User: The target is the glycosyl transferase family 28 C-terminal domain-containing protein from Flavobacteriaceae.

Target sequence: MHVFYAHGGGLGHLTRISKLIKILEIPVNDVLIITPSTFTKYFKSYTFVKILWNETVAEWSNTIKNTIESYTITTFYVDTFPFGIKGELSSVYTAFPKLEYVYVSRVLKWQNYLDAIPVKTAIKFSKTIILEIMYDEHMIWIKNNSKKIKQIMLQNKQVSSISFHDKPYILIVHSGGKEDVLKICNRASNDYHNKPEIVMVVFTQVDINIKDSRILLHKDIYPVSQYFEHAEKIYTAAGFNSIQELQSYNDKHVVIPLNKLYDDQFFRYENRLKNDRLQ

Starting minibinder: MDDDIDFEEYGLDDDDRTYALVFRDILRRAKRAGPGAARAFARRFVALLAGNPDVSLGILDALLDFMDRNGIDDPEARAAIERMRARRRRSLRR

A model of the two together, with the target as the first chain:
């Protein structure tokens, strides 16, 4: 059994993990994901163990330990947060020191994260998978706490492109929250204030009311990458998956980086801009 | 002790829930350390949120309610939270 611990995220965490599982060629029946996410309905082929956001650190740790004891574990994958979101993995590492732990790393405001963790049990990952350019101090920690380091570029599937609408349209893609979706929609409405005939297709997982008659809101459509090719413009935040999935669409991708506690969308977007200029 | 945040009552998404977890844990530790420490931690958390123009109205409302339920009386922190609410509302109207 390959166990993925994914706490602290929404649809984007599951999307990233699913792409990694496919690249690692792990059979679907050998995958178990521990997550608080409500978006598991888009990934029904995997086994899920649910945790709740309002549970204690001890309750999260106990669920993880019970899962480890209930299965023959080949590899335990730790997504994003090497000690868990609040340190819940520290007692897991102490209880099961012989497991193969793999760290799946992405951009993380490293000092902000470390300041929130009360106990940092020593851990040496058998491997760390790096998915993007990281902070220097986070990379130093990875090098000191990993036996192997592997960089993986998540690949976009070649999918048949489909036009979502008969008229010219733009896409606005953001899963939530409501206020962030509104922010991105307002930017698109302002950019297109002189285009009354444009269709604005919004793909989201939240219920919102938008006062622009050009907007067509579509809740709970996933995935949406087949609609990118025929869109005139594509509006997103600078989340990991949005930046990764839209790599080949730079000329029509409008990016609105959002401030987050642990994720750094501005750092990620600046690195994309730097890399584009070098090519 | 009523130091939980009802994530469903305030409509908190996953990013908001991460903020709420950090706040709850900091305040639990601060309350055990005494009322002066609780005020200092609340002010540090408000300063953290003030550096984030994208903090949701839901998390700001949950923070005010939590301060009320736990007897955290800090007029400067309340004023800062109200300024953040006003700034966020202006941002959403544009």
């Amino acid at each position: 059994m390959h166990v993925f611990y994914a706490h602290g995220g929404g649809l984007g965490h599951l999307t990233r993990i699913s792409k990694l599982i496919k690249i690692l060629e792990i059979p679907v029946n050998d995958v178990l994901i521990i997550t608080p996410s409500t978006f598991t309905k888009y990934f029904k082929s995997y086994t899920f163990v649910k945790i709740l956001w309002n549970e204690t650190v001890a309750e999260w740790s106990n669920t993880i330990k019970n899962t480890i004891e209930s299965y023959t574990i080949t590899t335990f994958y730790v997504d994003t947060f090497p000690f868990g979101i609040k340190g819940e993995l520290s007692s897991v590492y102490t209880a099961f020191p012989k497991l193969e732990y793999v760290y799946v790393s992405r951009v993380l405001k490293w000092q902000n994260y470390l300041d929130a963790i009360p106990v940092k049990t020593a851990i040496k990952f058998s491997k760390t998978i790096i998915l993007e350019i990281m902070y220097d101090e986070h990379m130093i920690w990875i090098k000191n706490n990993s036996k192997k380091i592997k960089q993986i570029m998540l690949q976009n599937k070649q999918v048949s492109s489909i036009s979502f609408h008969d008229k010219p349209y733009i896409l606005i893609v953001h899963s939530g929250g409501k206020e962030d979706v509104l922010k991105i929609c307002n930017r698109a409405s302002n950019d297109y204030h002189n285009k009354p005939e444009i269709v604005m297709v919004v793909f989201t997982q939240v219920d919102i009311n938008i006062k622009d008659s050009r907007i067509l809101l579509h809740k709970d459509i996933y995935p949406v990458s087949q609609y990118f090719e025929h869109a005139e413009k594509i509006y997103t935040a600078a989340g990991f998956n949005s930046i990764q999935e839209l790599q080949s669409y730079n000329d029509k991708h409008v990016v609105i980086p959002l401030n987050k506690l642990y994720d750094d969308q501005f750092f990620r977007y600046e690195n994309r801009l730097k890399n584009d200029r070098l090519q | 002790m009523d130091d939980d945040i009802d994530f469903e009552e305030y409509g908190l998404d996953d990013d908001d829930r991460t903020y709420a977890l950090v706040f709850r844990d900091i305040l639990r530790r601060a309350k055990r350390a005494g009322p002066g420490a609780a005020r200092a931690f609340a002010r540090r958390f408000v300063a953290l949120l003030a550096g984030n123009p994208d903090v949701s109205l839901g998390i700001l409302d949950a923070l005010l309610d939590f301060m009320d339920r736990n007897g955290i009386d800090d007029p400067e922190a309340r004023a800062a939270i109200e300024r953040m609410r006003a700034r966020r509302r202006r941002s959403l109207r544009r």

All structures and binding changes here come from computation, not from lab measurement.

Would L92F in the binder be considered an affinity-maturing change?

Model: No, it erodes predicted affinity. Leu92, in the binder's fourth helix, rests against target Glu179 and hydrogen-bonds through its backbone to target Asn186. With phenylalanine there, the binder has no reliable placement on the target. The larger, rigid ring may fit poorly, though there are no new contacts to confirm that. Leu92 stays.

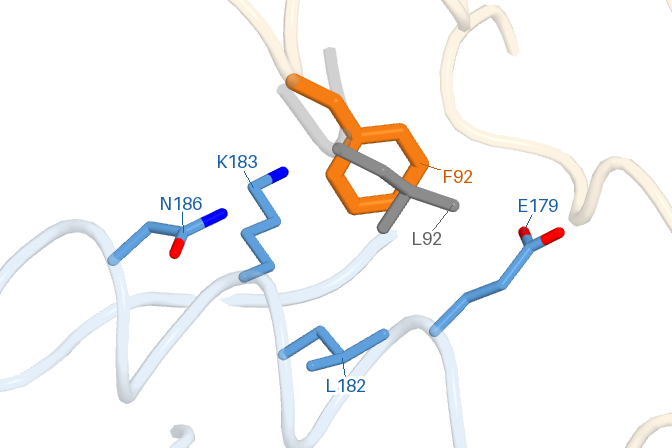
L92F is shown with the old side chain in gray, the new one in orange, and target Glu179, Leu182, Lys183 and Asn186 in blue. Dashes in these pictures mark polar contacts in a single prediction; the discussion ignores those that don't recur across predictions.

User: How does R88Q look for binding?

Model: Very poor; predicted binding deteriorates sharply. Binder Arg88, also in the fourth helix, forms salt bridges with target Glu179 and Asp180. Glutamine is shorter and neutral, and the mutant gives no dependable model of the complex. This acidic patch probably needs a positive partner, so the starting design stands.

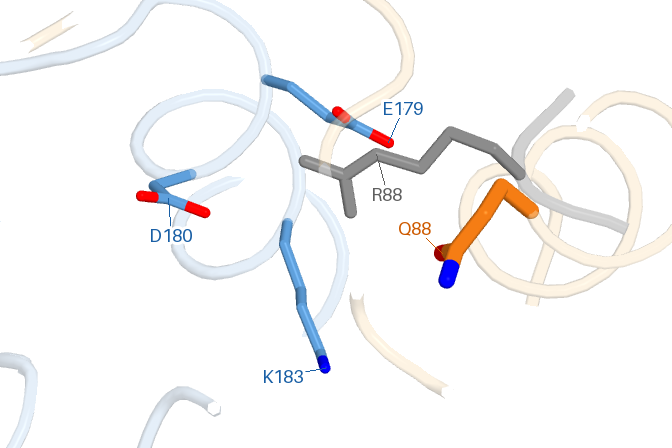
R88Q is shown with target Glu179, Asp180 and Lys183.

User: Does D25P compromise recognition of the target?

Model: Yes, recognition is predicted to be badly compromised. Asp25, in the binder's first helix, lies against target Lys86 and forms a salt bridge with it. With proline, the binding arrangement becomes uncertain. Proline both removes the charge and lacks the backbone NH that a helix relies on, so either effect could be responsible. The edit is dropped.

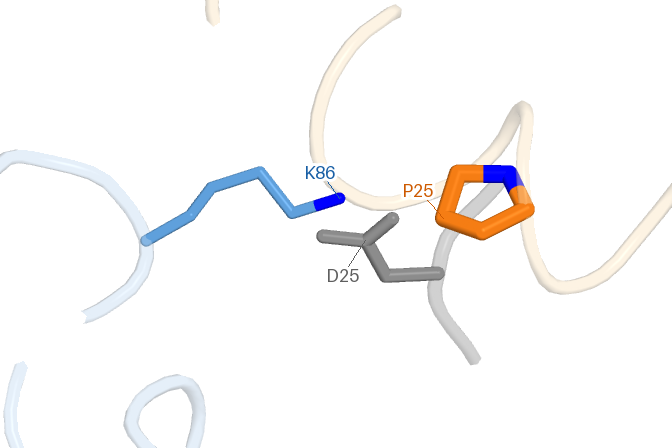
D25P is shown with target Lys86.

User: Predict the outcome of L57M on complex formation with the target.

Model: Complex formation is predicted to be strongly disfavoured. Leu57, in the binder's third helix, presses against target Glu179 and also hydrogen-bonds to it through the backbone. The methionine mutant cannot be placed with confidence. Both side chains are hydrophobic, which suggests that leucine's branched shape matters here. Leu57 is retained.

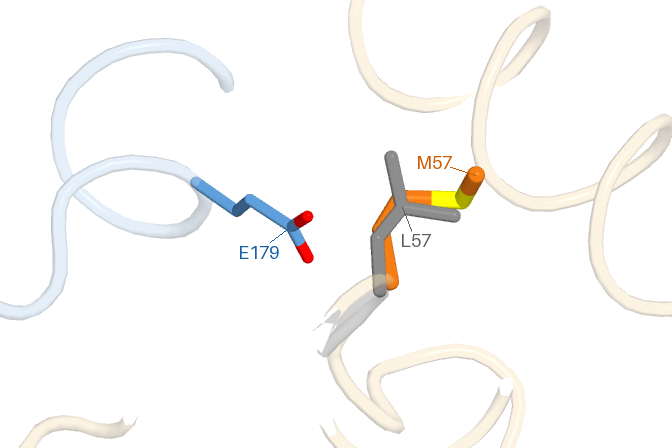
L57M is shown with target Glu179.

User: Can the L92R mutant out-bind the best design so far?

Model: No, it roughly ties in the prediction. Arginine only grazes target Glu179 and lacks the backbone hydrogen bond that Leu92 makes to target Asn186. Elsewhere, binder Phe7 loses contact with target Asn54, as does binder Leu21 with target Trp60, while binder Asp15 is no longer near the like charge of target Asp180. These shifts may offset one another. Placing a positive residue near an acid does not guarantee a salt bridge, and the starting design remains the reference.

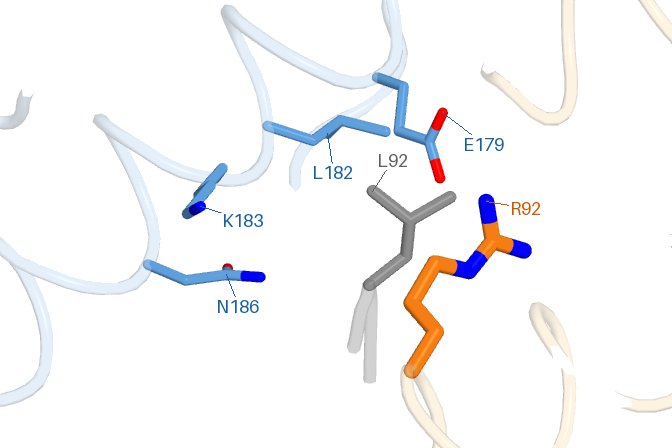
L92R is shown with target Glu179, Leu182, Lys183 and Asn186.

User: Would D4Y count as an affinity-maturing change?

Model: Yes, it is predicted to mature affinity. Asp4, in the binder's N-terminal loop, has no consistent contact with the target, whereas tyrosine settles against target Asn54. The backbone of neighbouring binder Ile5 gains a hydrogen bond to that same asparagine. Binder Asp13 also gains a salt bridge to target Lys260, and binder Asp15 no longer sits close to target Asp180. The ring plausibly gives a loose segment enough surface to anchor itself. D4Y is carried forward.

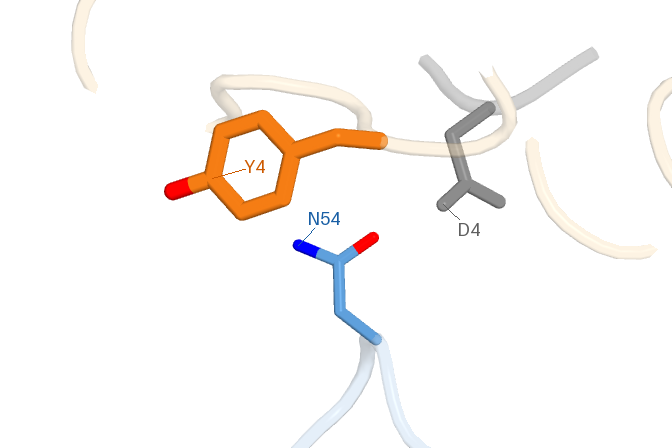
D4Y is shown with target Asn54.

User: On that background, how does R88F look for binding?

Model: Poor; modelled binding falls steeply. In this design binder Arg88 forms a salt bridge with target Glu179. Phenylalanine offers bulk without charge, and no trustworthy bound arrangement emerges. Together with the glutamine result, this suggests that neither size nor neutral polarity can stand in for the positive charge. Arg88 stays.

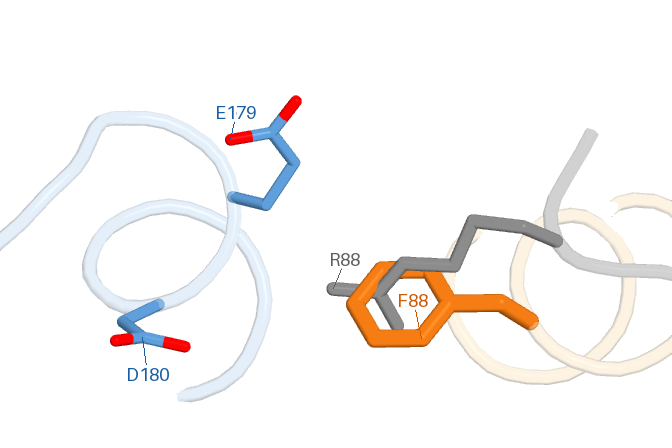
R88F is shown with target Glu179 and Asp180.

User: Does I59V compromise recognition of the target?

Model: No, predicted recognition improves. Position 59 is in the binder's third helix, and neither isoleucine nor valine keeps a steady hold on the target, so the contact changes lie elsewhere. Binder Asp14 now meets target Gly10, binder Asp15 forms a salt bridge with target Lys260, and binder Tyr19 hydrogen-bonds to the backbone of target Asn259. In exchange, binder Asp13 gives up its bridge to Lys260, and binder Asn52 loses its packing and hydrogen bond with Asn259.

Trimming one carbon may let the helices settle differently, but the contacts do not establish a cause. I59V joins D4Y in the best design so far.

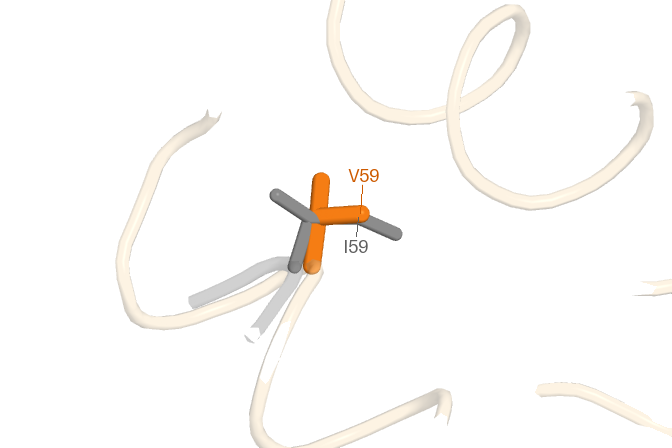
I59V is shown with no target residue close enough to be drawn.

User: Predict the effect of F7L on complex formation.

Model: Complex formation is predicted to be heavily disfavoured. Phe7, in the binder's N-terminal loop, nestles against target Trp53 and Asn54. With leucine, the binder finds no well-defined position. A broad aromatic ring probably complements the tryptophan in a way that a smaller aliphatic side chain cannot. Phe7 is kept.

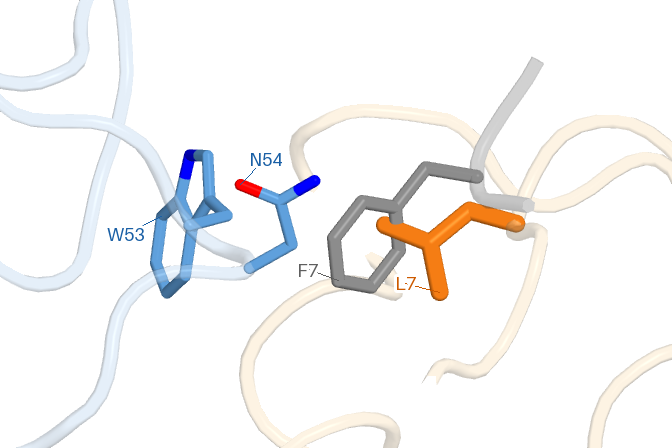
F7L is shown with target Trp53 and Asn54.

User: Can the Y4F mutant out-bind the best design so far?

Model: No, computed binding is about level. Phenylalanine at binder position 4 lies against target Asn54 just as tyrosine does. Since this edit removes only the hydroxyl, the earlier gain probably comes from adding the ring, removing aspartate's charge, or both. Tyr4 remains.

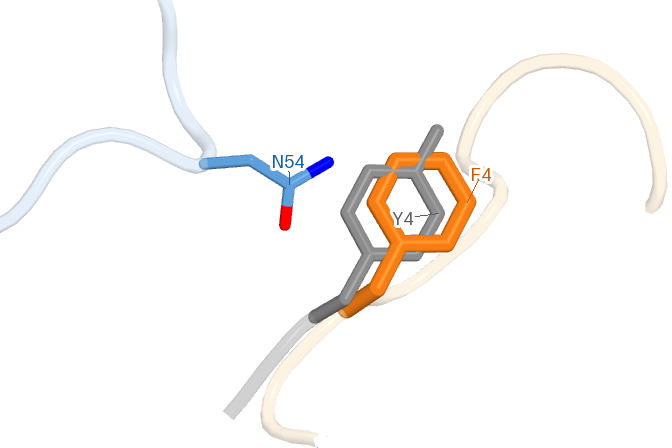
Y4F is shown with target Asn54.

User: Would R44L be considered an affinity-maturing change?

Model: No, it is expected to erode affinity severely. Arg44, in the binder's second helix, only brushes target Asp115, yet the leucine mutant has no convincing placement on the target. So faint a contact does not explain so large a loss. Longer-range attraction or support for the binder's own fold could be involved. The edit is discarded.

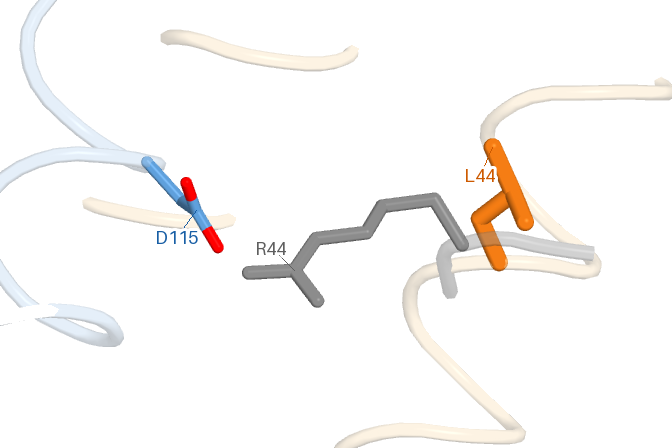
R44L is shown with target Asp115, with the mutant laid onto the earlier design's pose.

User: How does R88E look for binding?

Model: Poor; binding is predicted to deteriorate. The salt bridge from binder Arg88 to target Glu179 gives way to two neighbouring negative charges, which presumably repel. Binder Asp15 also loses its bridge to target Lys260, and binder Tyr19 its hydrogen bond to the backbone of target Asn259. All three replacements point to a need for arginine's charge, although charge alone does not explain why reversing it costs less than the neutral edits do in earlier designs. Arg88 is retained.

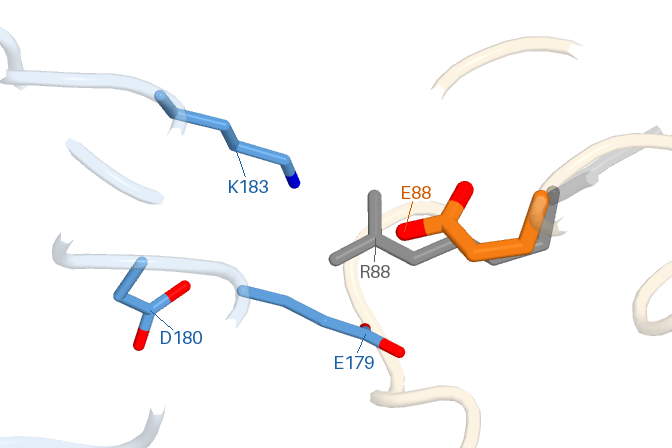
R88E is shown with target Glu179, Asp180 and Lys183.

User: Does D3K compromise recognition of the target?

Model: Yes, modelled recognition suffers greatly. Asp3, in the binder's N-terminal loop, makes only glancing contact with target Asn54, and lysine has no lasting contact at all. Farther away, binder Gly51 loses a backbone hydrogen bond to target Asn259, while binder Arg28 leaves the vicinity of target Lys86, a like charge. These small changes do not account for the size of the drop. Asp3 stays.

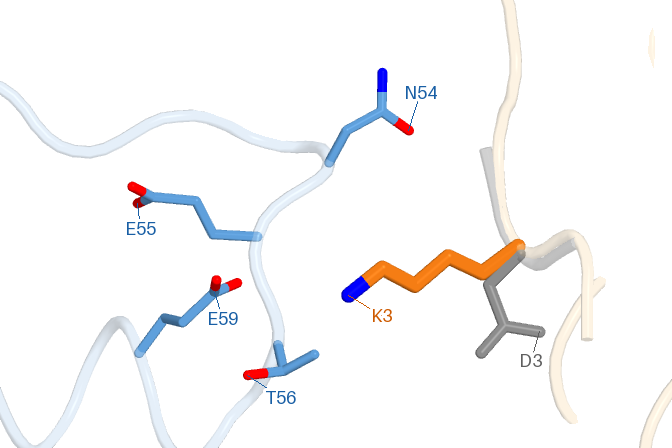
D3K is shown with target Asn54, Glu55, Thr56 and Glu59.

User: Predict the outcome of Y19E on complex formation with the target.

Model: Complex formation is predicted to be favoured. Tyr19, in the binder's first helix, lies against target Lys260 and Leu261 and hydrogen-bonds to the backbones of target Asn259 and Leu261. Glutamate keeps only the packing and hydrogen bond with Leu261. Elsewhere, new hydrogen bonds link binder Thr18 to the backbone of target Gly8, and binder Asp54 to Asn259. Binder Asp13 and Asp15 stop packing against target Gly177 and Lys260, respectively, and binder Asp14 loses its bond to the backbone of target Gly10.

The smaller side chain may let the helix seat itself better, though this mix of gains and losses leaves the reason uncertain. Y19E is carried forward.

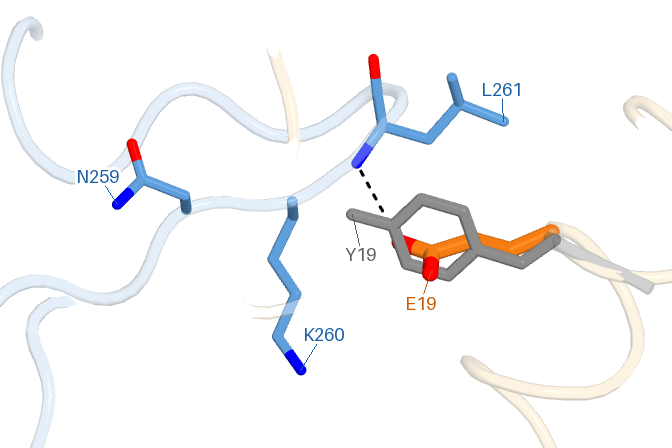
Y19E is shown with target Asn259, Lys260 and Leu261.

User: Which design is best overall?

Model: The one combining D4Y, I59V and Y19E: MDDYIDFEEYGLDDDDRTEALVFRDILRRAKRAGPGAARAFARRFVALLAGNPDVSLGVLDALLDFMDRNGIDDPEARAAIERMRARRRRSLRR

Its predicted binding is far better than that of the starting design, and its interface is modelled with confidence.

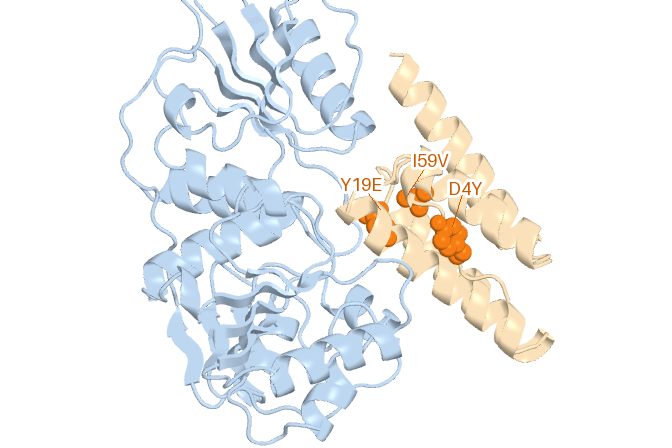
The whole final complex is shown with the target in pale blue, the binder in pale orange, and the side chains that differ from the start as orange spheres.

User: What does this target want from a binder?

Model: The predictions favour aromatic side chains in the binder's N-terminal loop: phenylalanine at 7 against target Trp53 and Asn54, and tyrosine or phenylalanine at 4 against Asn54. In the first helix, they favour aspartate at 25 opposite target Lys86, and glutamate over tyrosine at 19 beside target Leu261. Around target Glu179, they favour arginine at binder position 88 and leucine at 57, with leucine or arginine at 92. Away from direct contact, valine is preferred to isoleucine at 59.

The modelled interface also includes binder Asp14, Arg17 and Leu21 on target Trp53, binder Thr18 and Val22 on target Tyr262, and binder Asp54 on target Lys183 and Asn259, though no edit tests these positions.

In the binder, the predictions argue against a neutral or acidic residue at 88, proline at 25, phenylalanine at 92, and even the mild-looking F7L and L57M. They also favour keeping Asp3 and Arg44, where the edits tried are costly despite the faint contacts they replace.